The target is the PEPxxWA-CTERM sorting domain-containing protein from Sphingomonas aliaeris.

Target sequence: MKMMNKALLGAAVAVSALSAATPALATVYVVNRTIGGASVIGTITTDSTIGVIREGNITDFSLTFDGSAGPLTANKATGTTIVVGSALVASATEMTFDYSSSENGLILGMNDFSAFLCSVSVDISCTGGDKGVTQIIYNNAAFIQPLTGVQAFATVATAAVPEPATWGMMIAGFGVMGAALRTRRRTMKVAFG

Starting Fv, VH and VL, each numbered sequentially along its own chain: VH: EVQLVQSGGGLVQPGRSLRLSCTASGFSSYNYKESWVRQAPGKGLEWVGFILLLLRRVTTEYAASVKGRFTISRDDSKSIAYLQMNSLKTEDTAVYYCTRREDYIIYWGQGTLVTVSS VL: DVVMTQSPLSLPVTPGEPASISCRSSQSYESSDGKHLLDWYLQKPGQSPQLLIYLESNRLSGVPDRFSGSGSGTDFTLKISRVEAEDVGVYYCMQGGFYTPETFGPGTKVDIK

Predicted structure:
Amino acid sequence: MKMMNKALLGAAVAVSALSAATPALATVYVVNRTIGGASVIGTITTDSTIGVIREGNITDFSLTFDGSAGPLTANKATGTTIVVGSALVASATEMTFDYSSSENGLILGMNDFSAFLCSVSVDISCTGGDKGVTQIIYNNAAFIQPLTGVQAFATVATAAVPEPATWGMMIAGFGVMGAALRTRRRTMKVAFG
Amino acid sequence: EVQLVQSGGGLVQPGRSLRLSCTASGFSSYNYKESWVRQAPGKGLEWVGFILLLLRRVTTEYAASVKGRFTISRDDSKSIAYLQMNSLKTEDTAVYYCTRREDYIIYWGQGTLVTVSS
Amino acid sequence: DVVMTQSPLSLPVTPGEPASISCRSSQSYESSDGKHLLDWYLQKPGQSPQLLIYLESNRLSGVPDRFSGSGSGTDFTLKISRVEAEDVGVYYCMQGGFYTPETFGPGTKVDIK
């Protein structure tokens, strides 16, 4: 696990050294989701807490939202981090969200809501009544994946050089399985803005 | 049963201020989007602004015609939204409606007349 | 900034005859169902606007089935299969996303010929 983070932590360690403090622990999780015609790819960095992740445990994120209108990028310094409740859980290998919980939510994205990732429990919606979902908001449109139970949200970055094909195939596999479980509707053209 | 009940309004001179209130009851959604819409006499409907809660992030937006003069706020404990209207102009004369989205349906208050006249 | 247009702006009708009102928006807002976040309101003389159709085609409970809504892309239509005297007033389309302004069309005045 610590060796798996070397390449990404190498860059993060350089950044941490420039900030006058090298955190003793930082763990990087990879997000790579595609829902309909929108994708979100990037990282969530934590203080290495294992177990329930609160908003303060997320020390950085860097996400690129992409689709028909090109890439939009958000990070913690310029964006929004919201964690409500206890449904976001980190282990040594992954970060999970419990979509069948109650009063739980996660938002990572831009401050103006032009692009963000939102995951919510069965009693909350990010948009118009769709509860128990992950949504990508991108270019004023919502792309929605209904989910149940505890599901993988992100995976710990490996120490091996990240070849996009390897991660792409794994995440494409999870995306295909998720798409096969979802209802047919994916909304690519709804603008919120 | 969901309900939006408005209060405030009346006749004021240009340059003065007025505050409208909108009390929401019966809504169950955790998040909210509460908007103000106005209608000048003999004219169409015009969006004025909204206050939006998404999880714990509160956001306000305003129409260009009122930005800098109008402020939307909310007392979440009482479920009352406010429209503070400063530096009123005669073109602000209208019936003002508060609205709230619950899932796919937008609910409307009864409307409150504001007249700005010398 | 969404721009909404309606056609016609004035629609004289004969009771018992069909009527059709068109609405066009500069942007498309869709729900997860693929239906558009497009409402139709009727404002009867001297009254507040009342919702007829939400989510492009869903009649609000209590709205007569002579009213129907449809749409494709950015083009939307309200149809009244047989106009009744109580249907006179101004019809507005409105489009607004979950994080965006409620933007109204200019209205279509329906009146008995």

Read every structure and every binding effect below as a computed prediction, not a measurement.

Trial 1. Here's what VL Y29I + D33Y is predicted to do to this binder: it lowers affinity. The baseline stays the starting design. Both positions sit in CDR-L1. In the baseline, Y29 packs against target A191, while D33 has no lasting contact. I29 loses the A191 contact, and Y33 only grazes D130 and I144. The pose shifts, and VL S32 and T100 pick up hydrogen bonds to the I144 backbone and to N140, but these don't rescue the prediction. A likely factor is the loss of the aromatic ring at 29, though the pair can't be separated.

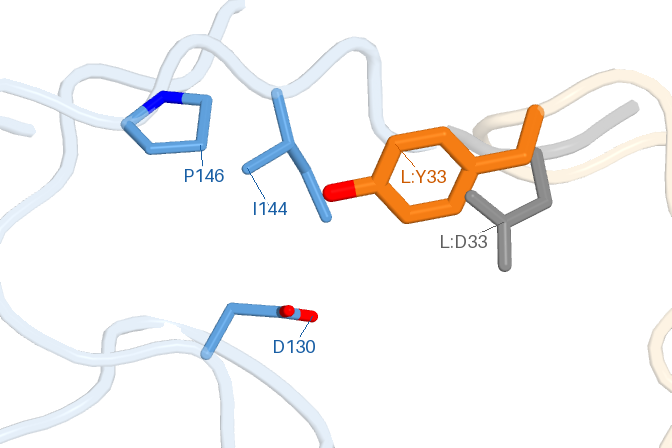
VL D33Y near target residues D130, I144 and P146, with the old binder laid onto the new pose; old side chain gray, new one orange, target residues blue. Throughout, dashed lines are the polar contacts of just the one model drawn; a bond that most other predictions lack is treated as absent in the text.

Trial 2. In this model, VH L55E + VL Y99E appears to leave the binder much worse at binding the target. The baseline is unchanged. VH L55, in CDR-H2, nestles against I82, G105, L106 and I107. VL Y99, in CDR-L3, packs on F116, T127, I137 and F192 and hydrogen-bonds to the C126 backbone. With both glutamates in place, the model settles on no trustworthy arrangement, so there are no new contacts to read. The probable problem is negative charge facing largely greasy surface.

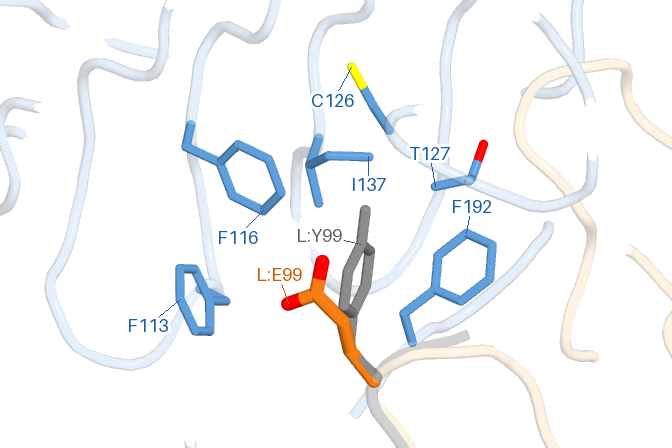
VL Y99E near target residues F113, F116, C126, T127, I137 and F192, with the variant laid onto the earlier design's pose.

Trial 3. It is VH L54F + VL Y99W whose consequences for binding are reported here: predicted binding worsens. Neither mutation is kept. VH L54, in CDR-H2, packs on I107, F113, F116 and C126; F54 keeps I107 and C126 but trades the two phenylalanines for C118, V120 and I124. W99 keeps the C126 backbone hydrogen bond and packs on I107, F113, F116 and T127, giving up I137 and F192. VH R57 gains a salt bridge with E55, yet VH N31 loses its hydrogen bond to the S125 backbone and VH L55 lets go of L106 and I107. Perhaps the extra bulk disturbs the neighbors, whichever residue is responsible.

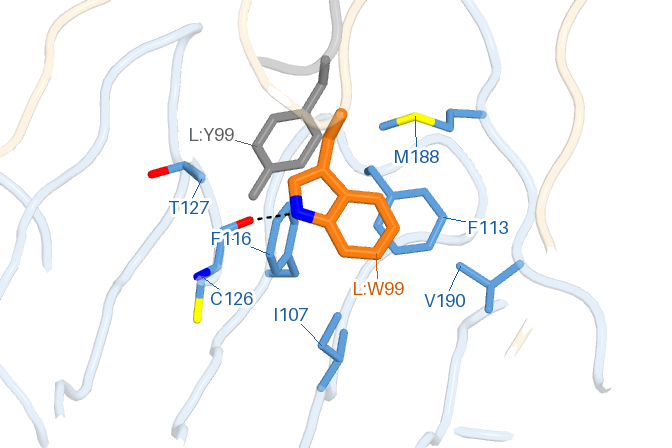
VL Y99W beside target residues I107, F113, F116, C126, T127, M188 and V190.

Trial 4. QC pass | mut VH L54V + VL Y99H | predicted affinity flag: DOWN. The baseline holds its place. V54 still packs on I107 and F113 but no longer on F116 or C126. H99 hydrogen-bonds to the F113 backbone instead of C126's, and packs on F113 and I137 while losing F116, T127 and F192. VH R57 gains packing on I82 and VL T100 on N140; VL S32 drops I144. A smaller side chain at 54 and a more polar one at 99 plausibly cover less of this greasy patch, though the split between them is unknown.

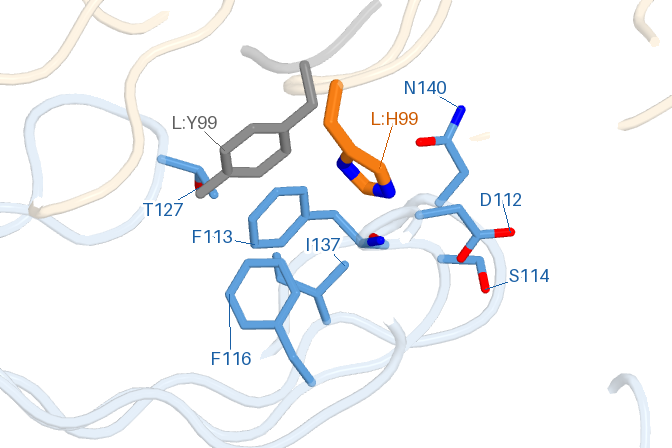
VL Y99H near target residues D112, F113, S114, F116, T127, I137 and N140.

Trial 5. Here's what VH D103N + VL Y29D is predicted to do to this binder: it lowers affinity, and by a lot. The baseline is still the starting design. D103, in CDR-H3, makes slight contact with G128 and G129; N103 packs more firmly on G128, so that side offers no obvious explanation. In CDR-L1, Y29 gives up A191, and D29 just brushes N140 and A141. VL S32 also loses I144. Swapping an aromatic ring for a short, charged side chain at 29 is the more suggestive change, but the pair leaves it unproven.

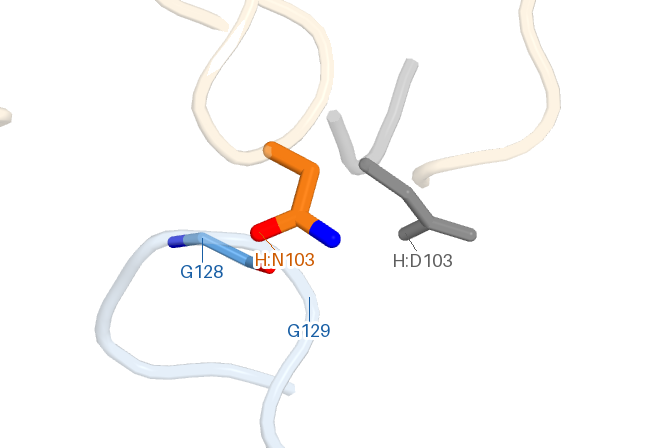
VH D103N facing target residues G128 and G129.

Trial 6. In this model, VL Y29F + L37N appears to leave the binder better at binding the target. Both mutations join the baseline. F29 packs on N140 rather than A191. L37, also in CDR-L1, packs on F192 at the target's C-terminal end; N37 has no lasting contact. As the pose shifts, VH R57 packs on I82, the VL S28 backbone hydrogen-bonds to N139, and the VL S31 side chain hydrogen-bonds to the A142 backbone, while S32 loses its packing on I144. Phenylalanine keeps the ring at 29, which may help, but the gain belongs to the pair.

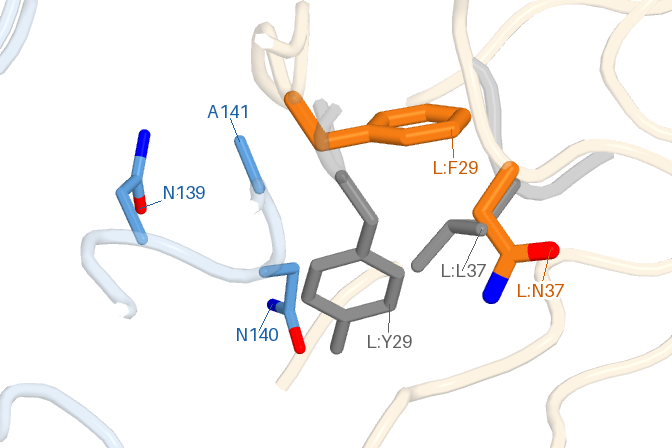
VL Y29F and L37N near target residues N139, N140 and A141, with the old binder laid onto the new pose.

Trial 7. It is VH N31R + L52M whose consequences for binding are reported here: predicted binding worsens. The baseline from trial 6 remains. N31, in CDR-H1, hydrogen-bonds to the S125 backbone; R31 bonds to S125 itself. In CDR-H2, L52 and M52 both pack on F113. VH R57 gains a hydrogen bond to the T81 backbone, but VH L54 loses F116 and VL F98 loses A141. The direct contacts are largely preserved, so they don't clearly account for the drop.

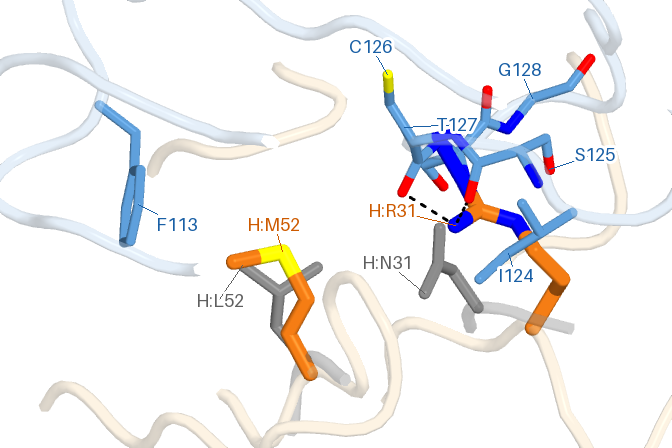
VH N31R and L52M near target residues F113, I124, S125, C126, T127 and G128.

Trial 8. QC pass | mut VH Y104T + VL Q95L | predicted affinity flag: DOWN. Neither goes forward. Y104, in CDR-H3, packs on G128 and hydrogen-bonds to D130; T104 does neither. Q95, in CDR-L3, packs on N140, and L95 loses that contact too. The pose moves, costing VL S31 its hydrogen bond to the A142 backbone and its packing there, and VL S32 its hydrogen bond to the I144 backbone. Threonine is probably too small to replace tyrosine here, though the leucine may contribute.

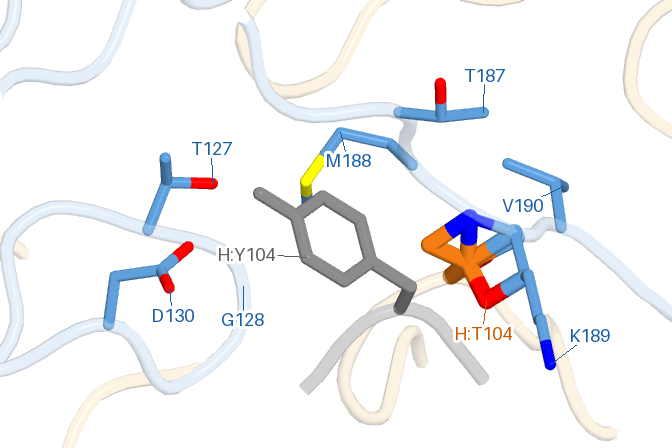
VH Y104T near target residues T127, G128, D130, T187, M188, K189 and V190.

Trial 9. Here's what VH Y30V + VL Y99R is predicted to do to this binder: it sharply lowers affinity. The baseline stands. Y30, in CDR-H1, packs on I124. Y99 now packs on F113, F116, C126, T127 and I137 and hydrogen-bonds to the backbones of C126 and T127. The variant yields no reliable pose, so what replaces those contacts is unknown. Arginine's positive charge looks ill suited to the greasy surroundings of Y99, but valine's share can't be ruled out.

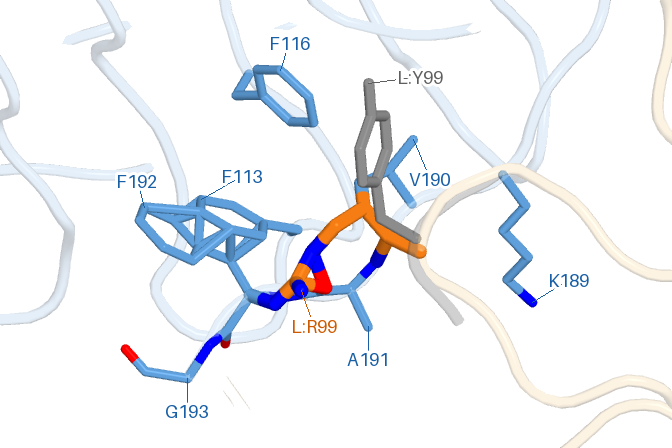
VL Y99R near target residues F113, F116, K189, V190, A191, F192 and G193.

Trial 10. In this model, VH L55I + R57D appears to leave the binder far worse at binding the target. The baseline doesn't move. Both residues are in CDR-H2: L55 packs on I82, G105, L106 and I107, while R57 hydrogen-bonds to T80 and packs on T80 and I82. Again, the model can't place the variant with confidence. L55I is a modest swap between greasy side chains, whereas R57D reverses a charge, so the aspartate is the likelier culprit, without being isolated.

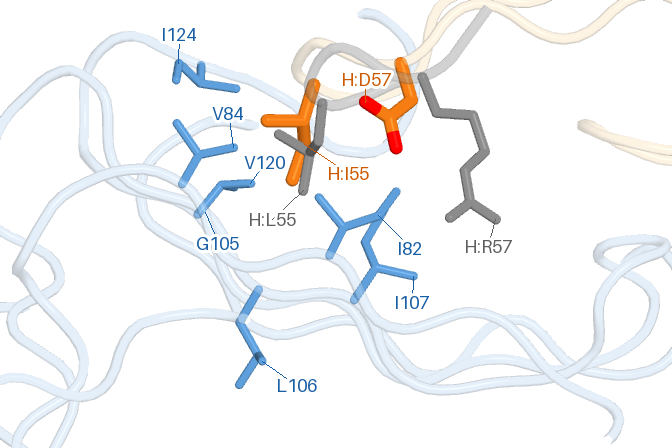
VH L55I and R57D near target residues I82, V84, G105, L106, I107, V120 and I124.

Trial 11. It is VL E30L + S31N whose consequences for binding are reported here: predicted binding worsens markedly. The baseline is retained. Both lie in CDR-L1. E30 grazes A141 and F143, and L30 does little more, adding A142. S31 goes from a hydrogen bond and packing at A142 to a light touch on A141 and A142 as N31. VH Y30 gains a hydrogen bond and packing at E103, but VH L52 loses F113, VL F98 loses A141, and the VL S28 backbone loses its bond to N139. The larger asparagine may fit less well than serine.

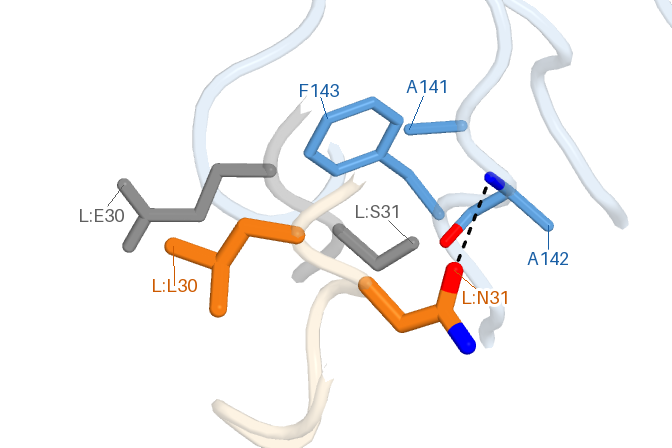
VL E30L and S31N near target residues A141, A142 and F143.

Trial 12. QC pass | mut VH Y104N + VL G97D | predicted affinity flag: DOWN, by a wide margin. The baseline carries on as before. N104 still packs on G128 and hydrogen-bonds to its backbone, but the bond to D130 is gone. G97, in CDR-L3, lightly touches N140; D97 lightly touches T127, G128, A141 and A142. VH D103 loses G128, VL S31 its packing on A142, and the VL S28 backbone its bond to N139. Losing the tyrosine ring and adding a charge beside small, uncharged residues could each hurt.

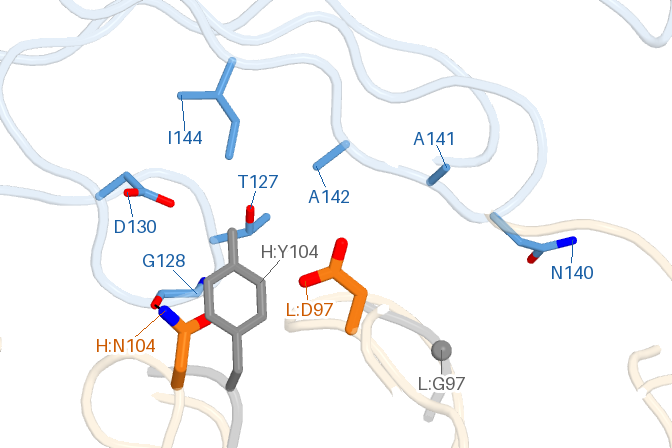
VH Y104N and VL G97D near target residues T127, G128, D130, N140, A141, A142 and I144.

Trial 13. Here's what VH Y30R + VL T100K is predicted to do to this binder: it raises affinity. Both mutations enter the baseline. R30 gives up packing on I124 for a glancing touch on E103 and I124. In CDR-L3, T100 hydrogen-bonds to N140; K100 instead hydrogen-bonds to S114 and the D112 backbone while packing on N140. In CDR-H2, L55 adds V84, R56 forms a salt bridge with E55, and R57 hydrogen-bonds to the N111 backbone. VH D103 loses G128 and the VL S28 backbone loses N139. Lysine's greater length probably helps it reach more of the target, though arginine's part is unresolved.

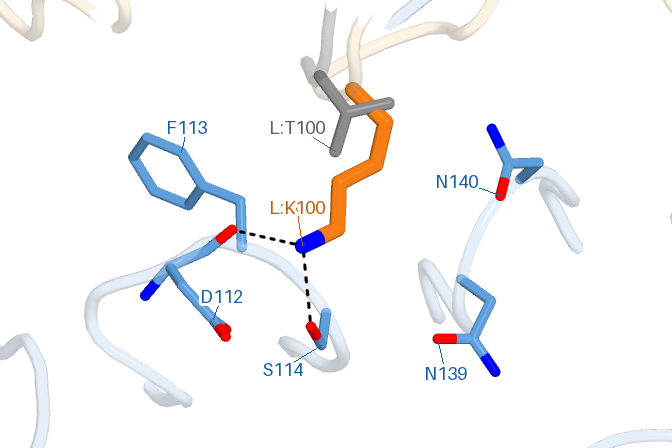
VL T100K near target residues D112, F113, S114, N139 and N140.

Trial 14. In this model, VL F29Y + E102L appears to leave the binder about as good at binding the target as before. The baseline stays as it is. Y29 packs on N140 just as F29 does, and position 102, in CDR-L3, has no lasting target contact with either side chain. Both rings seem to serve equally well at 29.

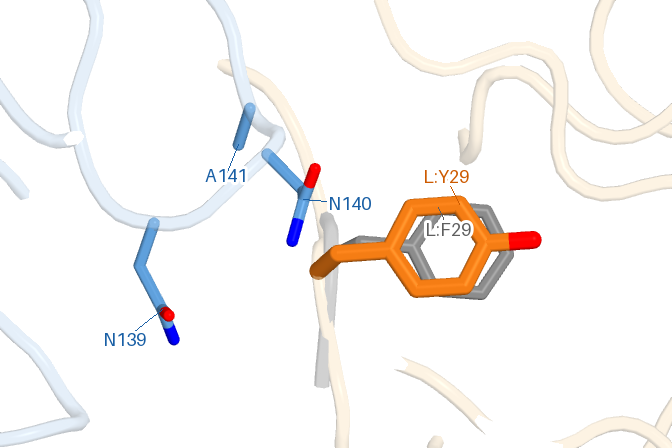
VL F29Y near target residues N139, N140 and A141.

Trial 15. It is VL S31N + K100S whose consequences for binding are reported here: predicted binding worsens. The baseline is kept. N31 holds the hydrogen bond to the A142 backbone but loses its packing. S100 hydrogen-bonds to N140, giving up S114, the D112 backbone and the packing on N140. VH R30 gains a salt bridge with E103, VH R57 bonds to the T81 backbone, and the VL S28 backbone regains N139. Against that, VH L55 loses V84, and VH R57 loses its hydrogen bonds to T80 and the N111 backbone. Serine is likely too short to do lysine's job.

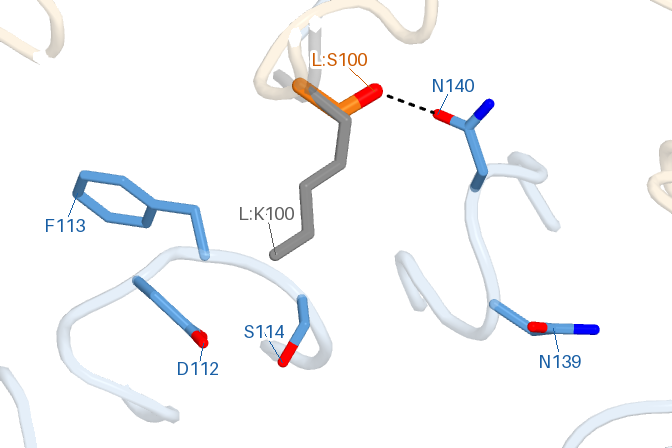
VL K100S near target residues D112, F113, S114, N139 and N140.

The best design overall is the one from trial 13, carrying VH Y30R and VL Y29F + L37N + T100K, and it is predicted to bind far better than the start.

Final Fv, VH and VL: VH: EVQLVQSGGGLVQPGRSLRLSCTASGFSSRNYKESWVRQAPGKGLEWVGFILLLLRRVTTEYAASVKGRFTISRDDSKSIAYLQMNSLKTEDTAVYYCTRREDYIIYWGQGTLVTVSS VL: DVVMTQSPLSLPVTPGEPASISCRSSQSFESSDGKHNLDWYLQKPGQSPQLLIYLESNRLSGVPDRFSGSGSGTDFTLKISRVEAEDVGVYYCMQGGFYKPETFGPGTKVDIK

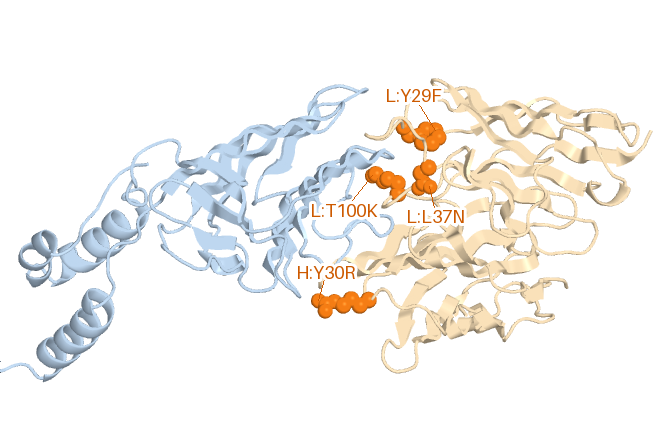
The whole final complex, target pale blue and binder pale orange, with the side chains that differ from the start as orange spheres.

So what does this target want from a binder? The predictions favor a greasy CDR-H2 tip, with VH L54 and L55 set against I82, V84, I107, F116 and C126. Phenylalanine or valine at 54, and glutamate or isoleucine at 55, all came in losing pairs. Beside them, VH R56 and R57 supply positive charge and hydrogen bonds around E55, T80 and N111; an acid at 57 looks risky.

On the light chain, Y99 is the center of the CDR-L3 contact, combining a ring with hydrogen bonding near F113, F116 and T127. Glutamate, tryptophan, histidine and arginine there all accompanied predicted losses, though never alone. At VL 100, a long, positively charged lysine is favored over threonine or serine. At VL 29, the predictions favor an aromatic ring, either phenylalanine or tyrosine, over isoleucine or aspartate. VL S31 looks best left small and polar next to A142, and VH Y104 best left as tyrosine by G128 and D130.

The main things to avoid are charges pushed into the greasy patch and shortened side chains where reach matters. Because every trial changed two residues at once, each of these lessons is a lead to test singly.